# Mutating a nanobody against an anti-sigma factor antagonist

The target is the anti-sigma factor antagonist from an Aeromonadales bacterium.

Target sequence: MGISVNISGDKKTATIKVNGRFDFSLHNEFRKSYKDVDMTSGQYLVDLSGTDYLDSSALGMLLLLKEQADSQSCSVKLTGFTDEIKEILVIASFDKIFTLG

Starting nanobody, numbered sequentially: QVQLVESGGGVVQTGDSLMLSCTVSGHIGSDYALGWFRQTPRKQREFVAAIIVQIDATIYGNSVKGRFTVSRDNAKNMVYLRMNSLKPEDTAVYFCAVLIFYRDSSGGTKARRYWGQGTQVTVSS

Modelled complex:
């Protein structure tokens, strides 16, 4: 079970790592990883290297993070994903919403 | 098989409201996302709004947040976009879309997106 978060020493980067299946079972834990982060003009980095599965709820969770990030003038970068996950992200037009690394 | 048909577009004035409708037909399963995109002739297609049923969430693009509302009627297989306080910048072809998730034979996750034909919204000053 499946979410870890690390805030960089300069408080400009919050890294959220997803381990295991990225589905609705992680909804509460994913929200908790960012809801209280007090960051301005920084970056959220979502590390997907620990997962090979996502569904519609995972896309929704990422979009909710983006909504908060926008209110904080922060960017969101998705990284570490498999080629299979990348294909889904591109089909969902997430390359136009997020930075894909 | 999956078809999306938008309606409700038209010509309105700045400050007006308009509601777009989209009928979704065909087999879409239980794991999907519904949304709206828009496009002007010289720009790439822009995300407008989405509804993620499994987590009961609605999400909006920055340019429309606070003015537009996405909703659905599951019994009628309809998705709606209510657009308030329209501006000339909202002029575009609006597309309904569904993204369907499924598992392939190896257990891997796949997705497929379907688009409607689009409906024109023109906001005059």
């Amino acid at each position: 079970m499946g979410i870890s978060v690390n805030i960089s020493g300069d408080k400009k980067t919050a890294t959220i790592k997803v381990n295991g299946r990225f589905d609705f079972s992680l909804h509460n834990e994913f929200r908790k990883s960012y809801k209280d982060v007090d960051m301005t003009s920084g970056q959220y980095l979502v590390d997907l290297s620990g997962t090979d599965y996502l569904d519609s709820s995972a896309l929704g969770m990422l979009l909710l993070l983006k909504e908060q990030a926008d209110s904080q003038s922060c960017s969101v970068k998705l990284t570490g994903f498999t080629d299979e996950i990348k294909e889904i992200l591109v089909i969902a037009s997430f390359d136009k919403i997020f930075t894909l690394g | 098989q999956v078809q999306l048909v938008e309606s409700g577009g038209g010509v309105v004035q700045t400050g007006d409201s308009l509601m777009l409708s989209c009928t979704v037909s065909g087999h879409i399963g239980s794991d999907y996302a519904l949304g709206w995109f828009r496009q002007t002739p010289r720009k790439q297609r822009e995300f407008v709004a989405a509804i993620i049923v499994q987590i009961d969430a609605t999400i909006y693009g920055n340019s429309v947040k606070g003015r537009f509302t996405v909703s659905r009627d599951n019994a009628k297989n309809m998705v709606y976009l209510r657009m308030n306080s329209l501006k000339p910048e909202d002029t575009a072809v609006y597309f309904c879309a569904v993204l369907i998730f499924y598992r392939d034979s190896s257990g891997g996750t796949k997705a497929r997106r379907y688009w409607g034909q689009g409906t024109q919204v023109t906001v005059s000053s």

Every structure and binding effect described here comes from computation, not from an experiment.

## p.Tyr32Asp, p.Gly108Arg, p.Lys110Arg

Q: What do an aspartate in CDR1 and two arginines in CDR3 do?

A: The predicted effect is negative. Arg110 keeps the salt bridge to target Glu87 and Arg108 rests against target Glu84, but the binder's Asp31 trades two hydrogen bonds to target Ser56 for one through its own backbone. The new acid next door may disturb it.

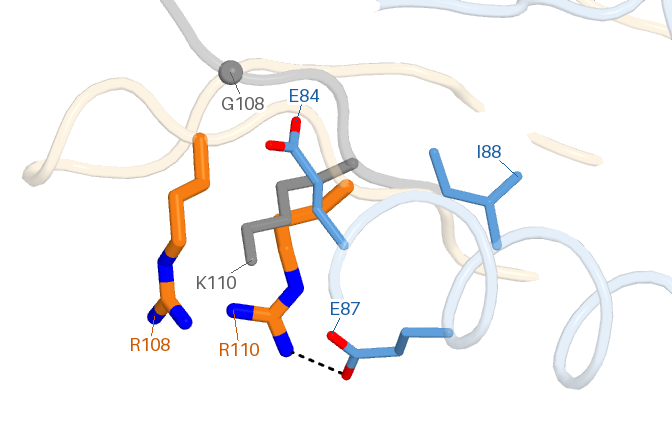
The p.Lys110Arg and p.Gly108Arg mutations near target Glu84 and Glu87, with old side chains gray, new ones orange and target residues blue. Each close-up shows one of several predicted models, with close polar atoms joined by dashes; the text goes by what most predictions agree on, which may be fewer bonds.

## p.Asp31His, p.Leu99Phe, p.Phe101His

Q: How do new rings fare in CDR1 and CDR3?

A: Predicted binding is far worse, and no reliable complex emerges. In the parent sequence, Leu99 touches target Ala92 and Phe101 sits among target Leu54, Leu59 and Ile88. Histidine may be too polar for that patch, though losing Asp31 could also explain the result.

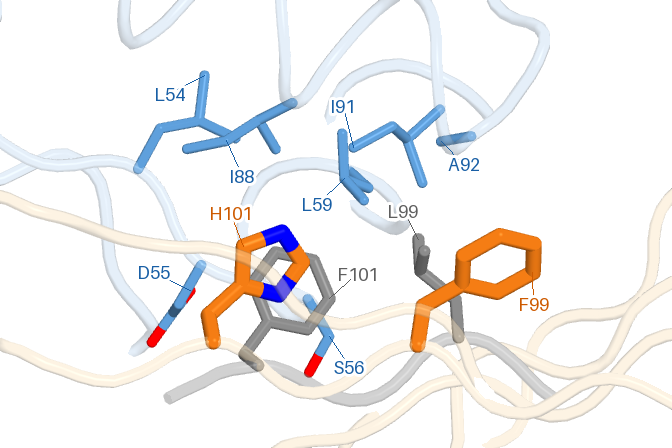
Target Leu54, Leu59 and Ala92 around p.Phe101His and p.Leu99Phe.

## p.Ala111Leu

Q: What does a larger aliphatic side chain do here in CDR3?

A: It is predicted to bind better, and this candidate becomes the parent sequence. Alanine reaches only target Ile88, while leucine also reaches Ile91 and Ala92, probably burying more nonpolar surface in this setting. The binder's Arg113 also gains a hydrogen bond to target Ser93.

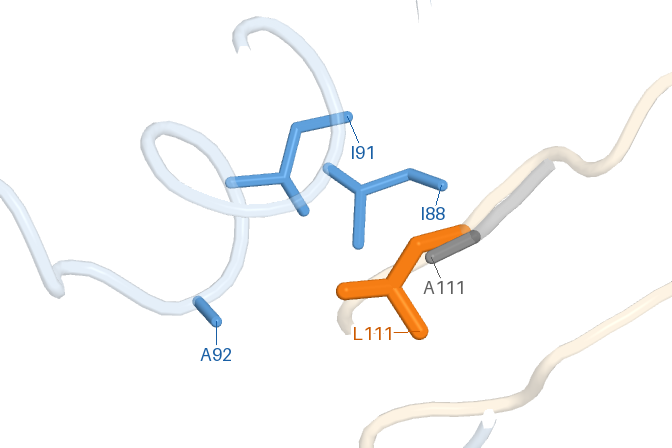
The p.Ala111Leu mutation beside target Ile88, Ile91 and Ala92.

## p.Tyr32His

Q: What if one CDR1 ring replaces another?

A: The predicted effect is negative. Both side chains only graze target Ser56, so the contacts do not explain the loss.

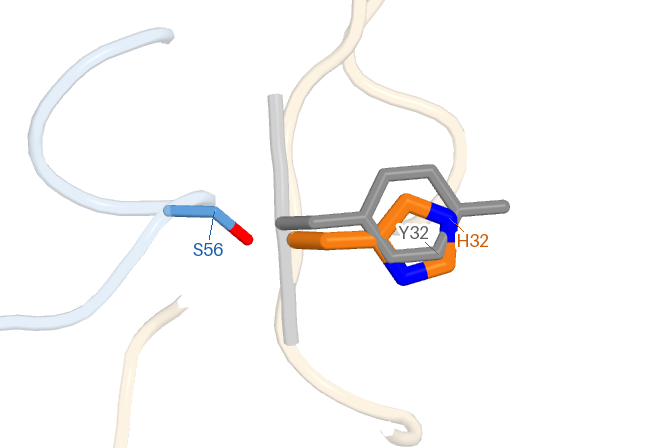
Target Ser56 beside p.Tyr32His.

## p.Gly108Arg, p.Thr109Gln, p.Arg113Met

Q: How does CDR3 respond to a relocated arginine, a glutamine and a methionine?

A: This candidate is predicted to bind worse. Gln109 trades a backbone hydrogen bond with target Glu84 for a bond to the target's Leu54 backbone, and Arg108 hardly reaches Glu84. Met113 gives up hydrogen bonds to target Ile91 and Ser93, perhaps with too little gained in return.

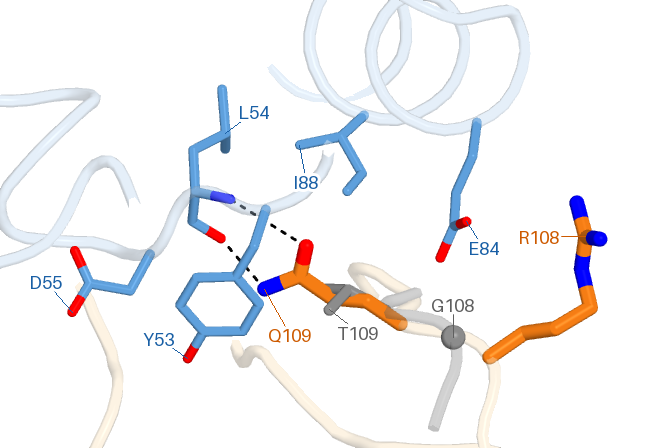
The p.Thr109Gln and p.Gly108Arg mutations near target Tyr53, Leu54 and Glu84.

## p.Asp31His

Q: What does this CDR1 histidine do alone?

A: The predicted effect is strongly negative, leaving the nanobody without a dependable placement. Despite lying near the like-charged target Asp55, Asp31 hydrogen-bonds to both the backbone and side chain of target Ser56. A compact carboxylate probably suits that geometry as histidine cannot.

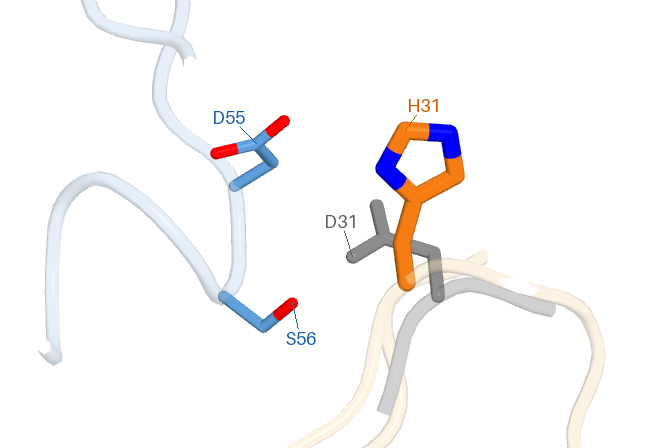
Target Asp55 and Ser56 beside p.Asp31His.

## p.Asp31Tyr, p.Ile55Phe, p.Phe101Tyr, p.Leu111Thr

Q: What about a new aromatic in each CDR, plus a CDR3 threonine?

A: Modelled binding is much worse, and the pose is uncertain. Losing Asp31 may be enough. Phenylalanine could also crowd the spot where Ile55 meets target Phe24, His27, Ser57 and Gly60.

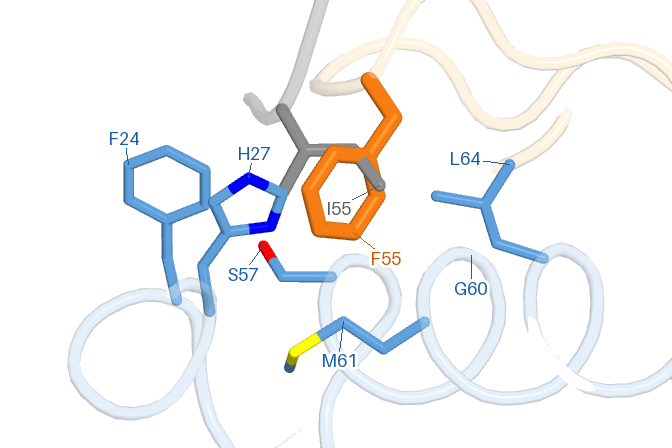
The p.Ile55Phe mutation among target Phe24, His27 and Gly60.

## p.Thr58Arg, p.Arg103Glu, p.Gly108Asp, p.Arg113Trp

Q: What happens when CDR2 gains an arginine and CDR3 grows more acidic?

A: The candidate is predicted to bind far worse, with no trustworthy arrangement. The replaced arginines hydrogen-bond to target Tyr53, Ile91 and Ser93 in the parent sequence, and Asp108 might repel target Glu84. No single cause can be isolated.

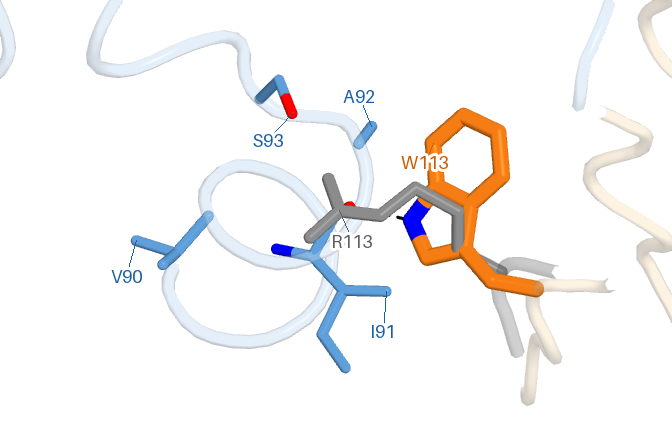
Target Ile91, Ala92 and Ser93 around p.Arg113Trp.

## p.Ile52Gln

Q: How does a polar amide compare with isoleucine in CDR2?

A: Its predicted effect is strongly negative. Ile52 lies against target Gly60, whereas glutamine shifts to target Ser56 and Ser57, hydrogen-bonding to the former. The binder's Gln54 also loses its bond to Ser57. The new polar contact apparently cannot replace nonpolar cover over the glycine.

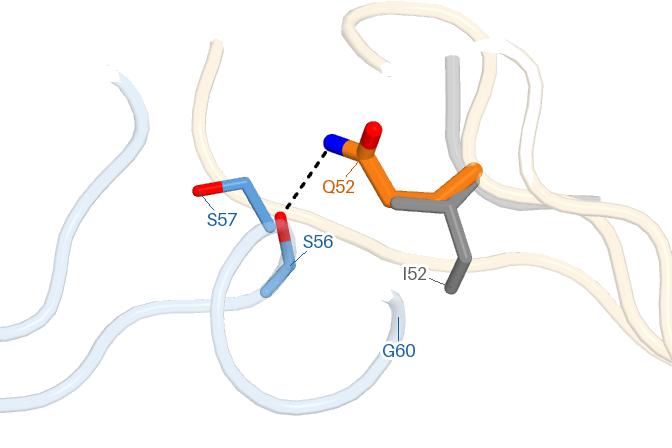
The p.Ile52Gln mutation near target Ser56, Ser57 and Gly60.

## p.Tyr32Phe, p.Ala33Pro, p.Leu99Lys, p.Phe101Val

Q: What follows from two mutations each in CDR1 and CDR3?

A: Computed binding is far worse, and the new contacts cannot be assigned. Lysine would bring a charge beside target Ala92, valine probably cannot span Phe101's broad patch, and proline may reshape CDR1.

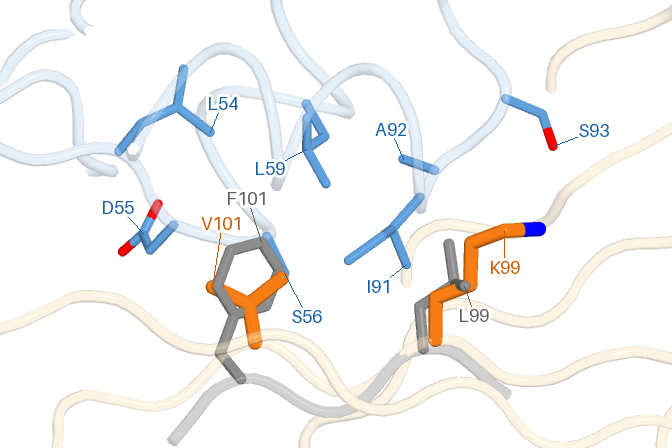
Target Leu54, Leu59 and Ala92 around p.Phe101Val and p.Leu99Lys.

## p.Asp31Arg, p.Ile52Leu, p.Ile55Val, p.Phe101Asn

Q: How do conservative CDR2 swaps combine with a CDR1 charge reversal and a CDR3 amide?

A: The predicted effect is strongly negative, without a credible complex. Removing Asp31's bonds to target Ser56 and Phe101's ring plausibly dominates, so the CDR2 swaps cannot be judged.

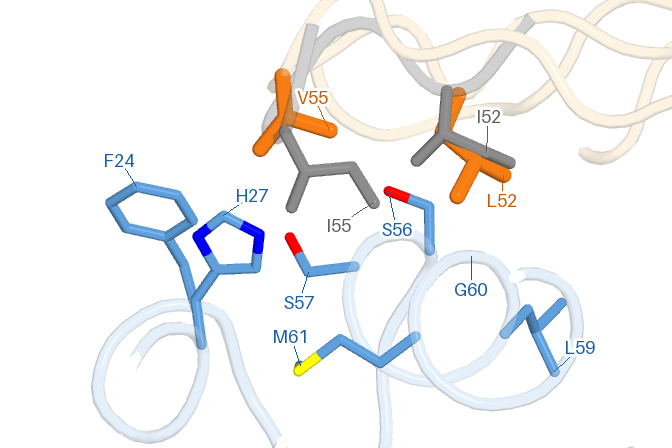
The p.Ile55Val and p.Ile52Leu mutations, laid onto the parent's pose, near target Phe24, Ser57 and Gly60.

## p.Asp31His, p.Ile55Met, p.Ile59Leu, p.Gly108Ser

Q: What does His31 do alongside nonpolar CDR2 swaps and a CDR3 serine?

A: This candidate is predicted to bind much worse and has no settled pose. His31 does that alone, so we learn little about replacing Ile55, or Ile59 against target Leu63 and Leu64.

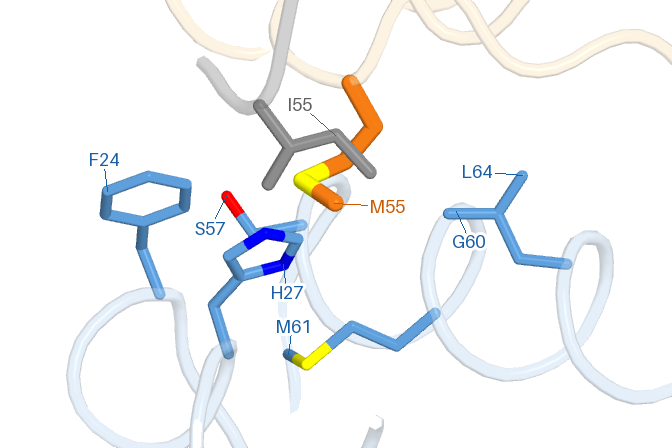
Target Phe24, His27 and Gly60 around p.Ile55Met.

## p.Asp31Lys, p.Ile55Trp, p.Phe101Asn, p.Arg113Tyr

Q: What comes of changing charge and size across all three CDRs?

A: Predicted binding is far worse, with the docking unresolved. Asp31 and Phe101 are both gone again, and tryptophan may be too bulky for the space by target Phe24 and Gly60.

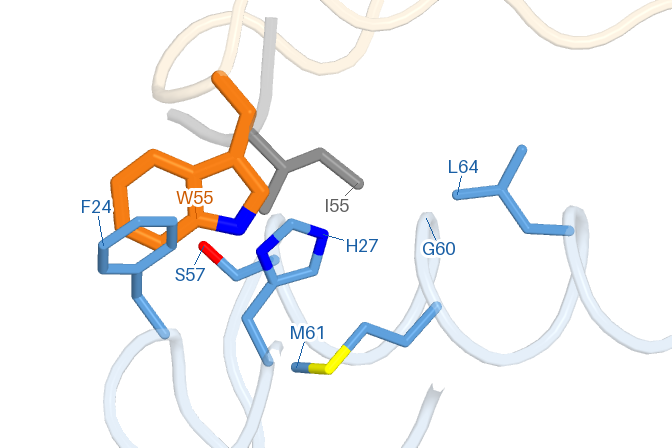
The p.Ile55Trp mutation, laid onto the parent's pose, beside target Phe24, His27 and Gly60.

## p.Ile52Val, p.Ile59Val, p.Arg103Pro, p.Arg113Lys

Q: What if two CDR2 isoleucines shrink and two CDR3 arginines are replaced?

A: The predicted effect is negative. Both valines keep their partners and Lys113 preserves the hydrogen bonds, but Pro103 loses target Tyr53, and the binder's Thr109 moves toward it, away from target Glu84 and Ile88. That rearrangement or thinner CDR2 packing could be responsible.

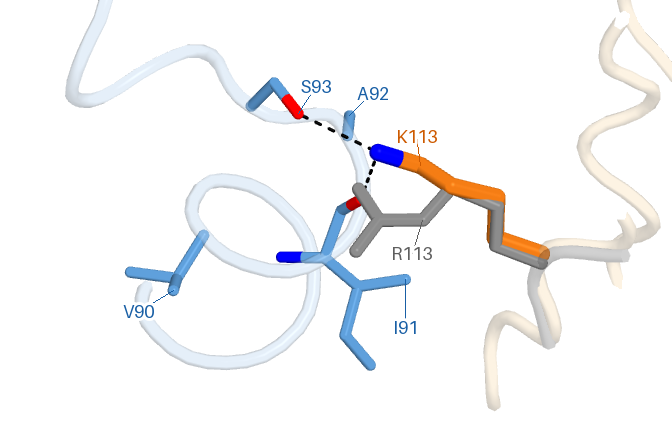
Target Ile91, Ala92 and Ser93 around p.Arg113Lys.

## p.Gln54Lys, p.Gly108Arg, p.Thr109Gln, p.Lys110Arg

Q: How does extra positive charge in CDR2 and CDR3 combine with Gln109?

A: The candidate is predicted to bind better, and all four mutations enter the parent sequence. Lys54 exchanges a hydrogen bond to target Ser57 for a salt bridge to target Asp55, while Arg108 and Arg110 pair with target Glu84 and Glu87. Gln109 hydrogen-bonds to target Tyr53 and the Leu54 backbone.

Matching the target's acidic surface probably helps. Yet all three CDR3 mutations also appear in earlier losing candidates, so context seems to matter.

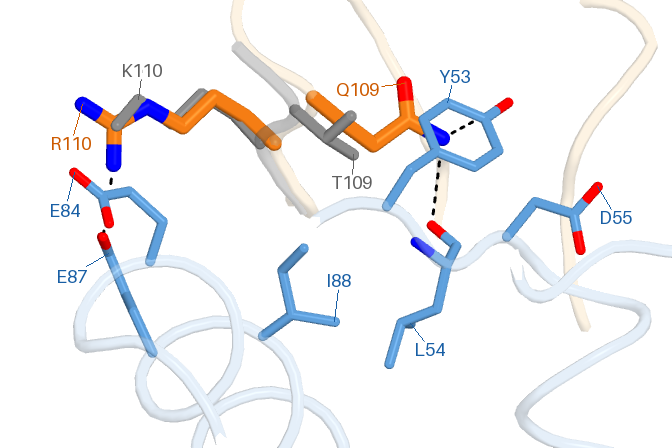
The p.Thr109Gln and p.Lys110Arg mutations near target Tyr53, Leu54 and Glu87.

## p.Ile52Ser, p.Leu99Phe, p.Phe101Lys, p.Leu111Trp

Q: What if nonpolar CDR2 and CDR3 residues turn polar or grow?

A: The predicted effect is strongly negative, and no convincing pose remains. Serine and lysine would put polar groups by target Gly60 and Leu59, while the large rings might crowd target Ala92.

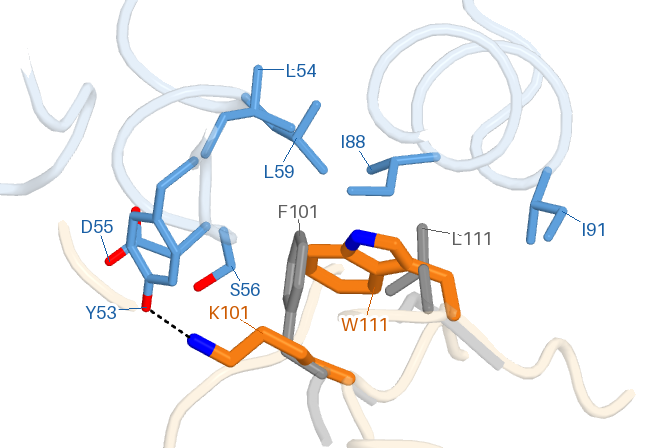
Target Leu54, Leu59 and Ile88 around p.Leu111Trp and p.Phe101Lys.

## p.Ile59Thr, p.Leu111Ala, p.Arg113Met

Q: How does a CDR2 threonine fare with Met113 and the original Ala111 in CDR3?

A: The predicted effect is positive, making this the parent sequence. Thr59 still touches target Leu63, Leu64 and Glu67. Ala111 retreats to target Ile88, and Met113 trades arginine's hydrogen bonds for contact with target Ala92. Methionine may cover surface that leucine vacates, but the contacts do not clearly explain the gain.

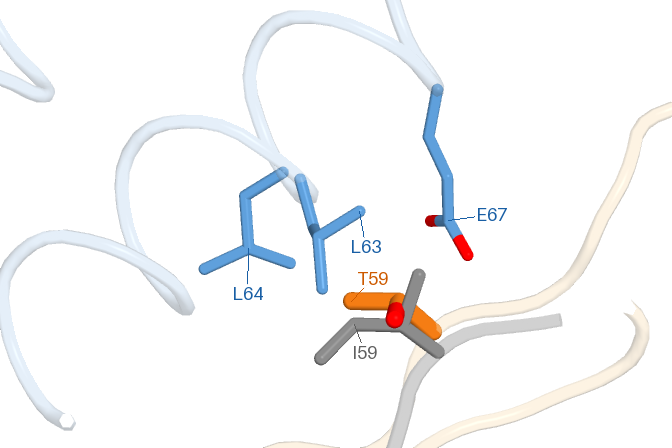
The p.Ile59Thr mutation beside target Leu63, Leu64 and Glu67.

## p.Lys54Leu, p.Ala57Ile, p.Thr59Ile, p.Met113Arg

Q: What does a more hydrophobic CDR2 do with Arg113 restored?

A: It is predicted to bind far worse. Position 54 now only skims the target as either residue. Ile57 and Ile59 reach target Gly60 and Arg113 bonds to the target's backbone, but framework Phe37 and Phe47 lose target Ser93, Leu63 and Ile97. The added bulk may lever the framework away.

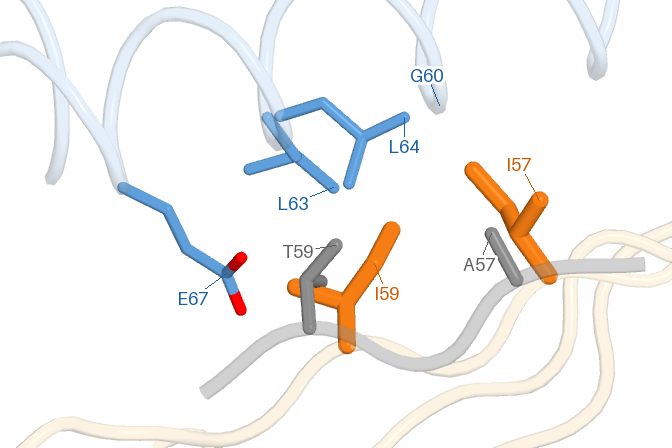
Target Gly60, Leu63 and Leu64 around p.Thr59Ile and p.Ala57Ile.

## p.Ile55Val, p.Thr59Asn, p.Phe101Leu, p.Gln109Ala

Q: What do three smaller side chains and an asparagine do across CDR2 and CDR3?

A: Predicted binding is worse. Val55 keeps its partners, and Asn59 hydrogen-bonds to target Glu67 but leaves Leu64. Leu101 no longer reaches target Ser56 or Ile88, and Ala109 forfeits the bonds to target Tyr53 and Leu54. Shorter reach is a plausible cause.

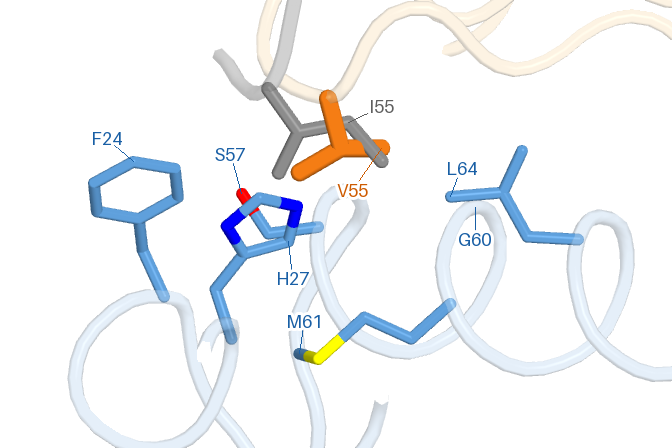
The p.Ile55Val mutation among target Phe24, His27 and Gly60.

## The resulting nanobody

The best design carries p.Gln54Lys, p.Ile59Thr, p.Gly108Arg, p.Thr109Gln, p.Lys110Arg and p.Arg113Met. It is predicted to bind far better than the starting nanobody, with a confidently modelled interface.

Final sequence: QVQLVESGGGVVQTGDSLMLSCTVSGHIGSDYALGWFRQTPRKQREFVAAIIVKIDATTYGNSVKGRFTVSRDNAKNMVYLRMNSLKPEDTAVYFCAVLIFYRDSSGRQRARMYWGQGTQVTVSS

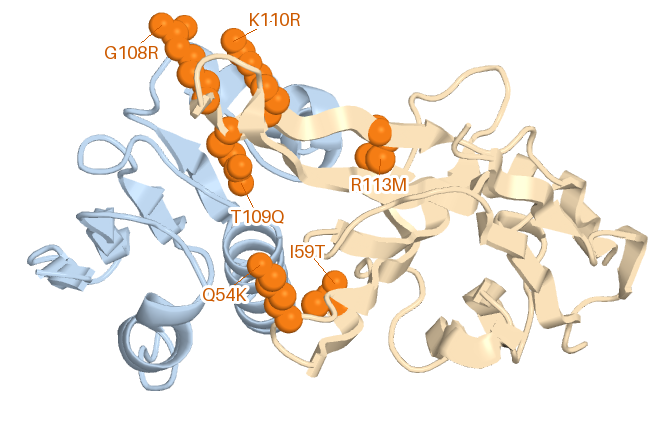
The whole complex, with the target pale blue, the binder pale orange and side chains that differ from the start as orange spheres.

## What this target wants

The predictions favor keeping Asp31 to hydrogen-bond with target Ser56 and an aliphatic Ile52 over target Gly60, both supported by single mutations. Combined mutations suggest keeping Phe101's broad ring across target Leu54, Leu59 and Ile88, and Ile55 against target Phe24 and His27.

Around that core, they favor arginines at 108 and 110 facing target Glu84 and Glu87, together with Lys54 and with Gln109 bonding to target Tyr53. Thr59, Ala111 and Met113 are favored as a set, although Leu111 is preferred in the starting background with Arg113.

They argue against polar replacements in the nonpolar core, a more acidic CDR3, and extra CDR2 bulk that may cost framework Phe37 and Phe47 their contacts.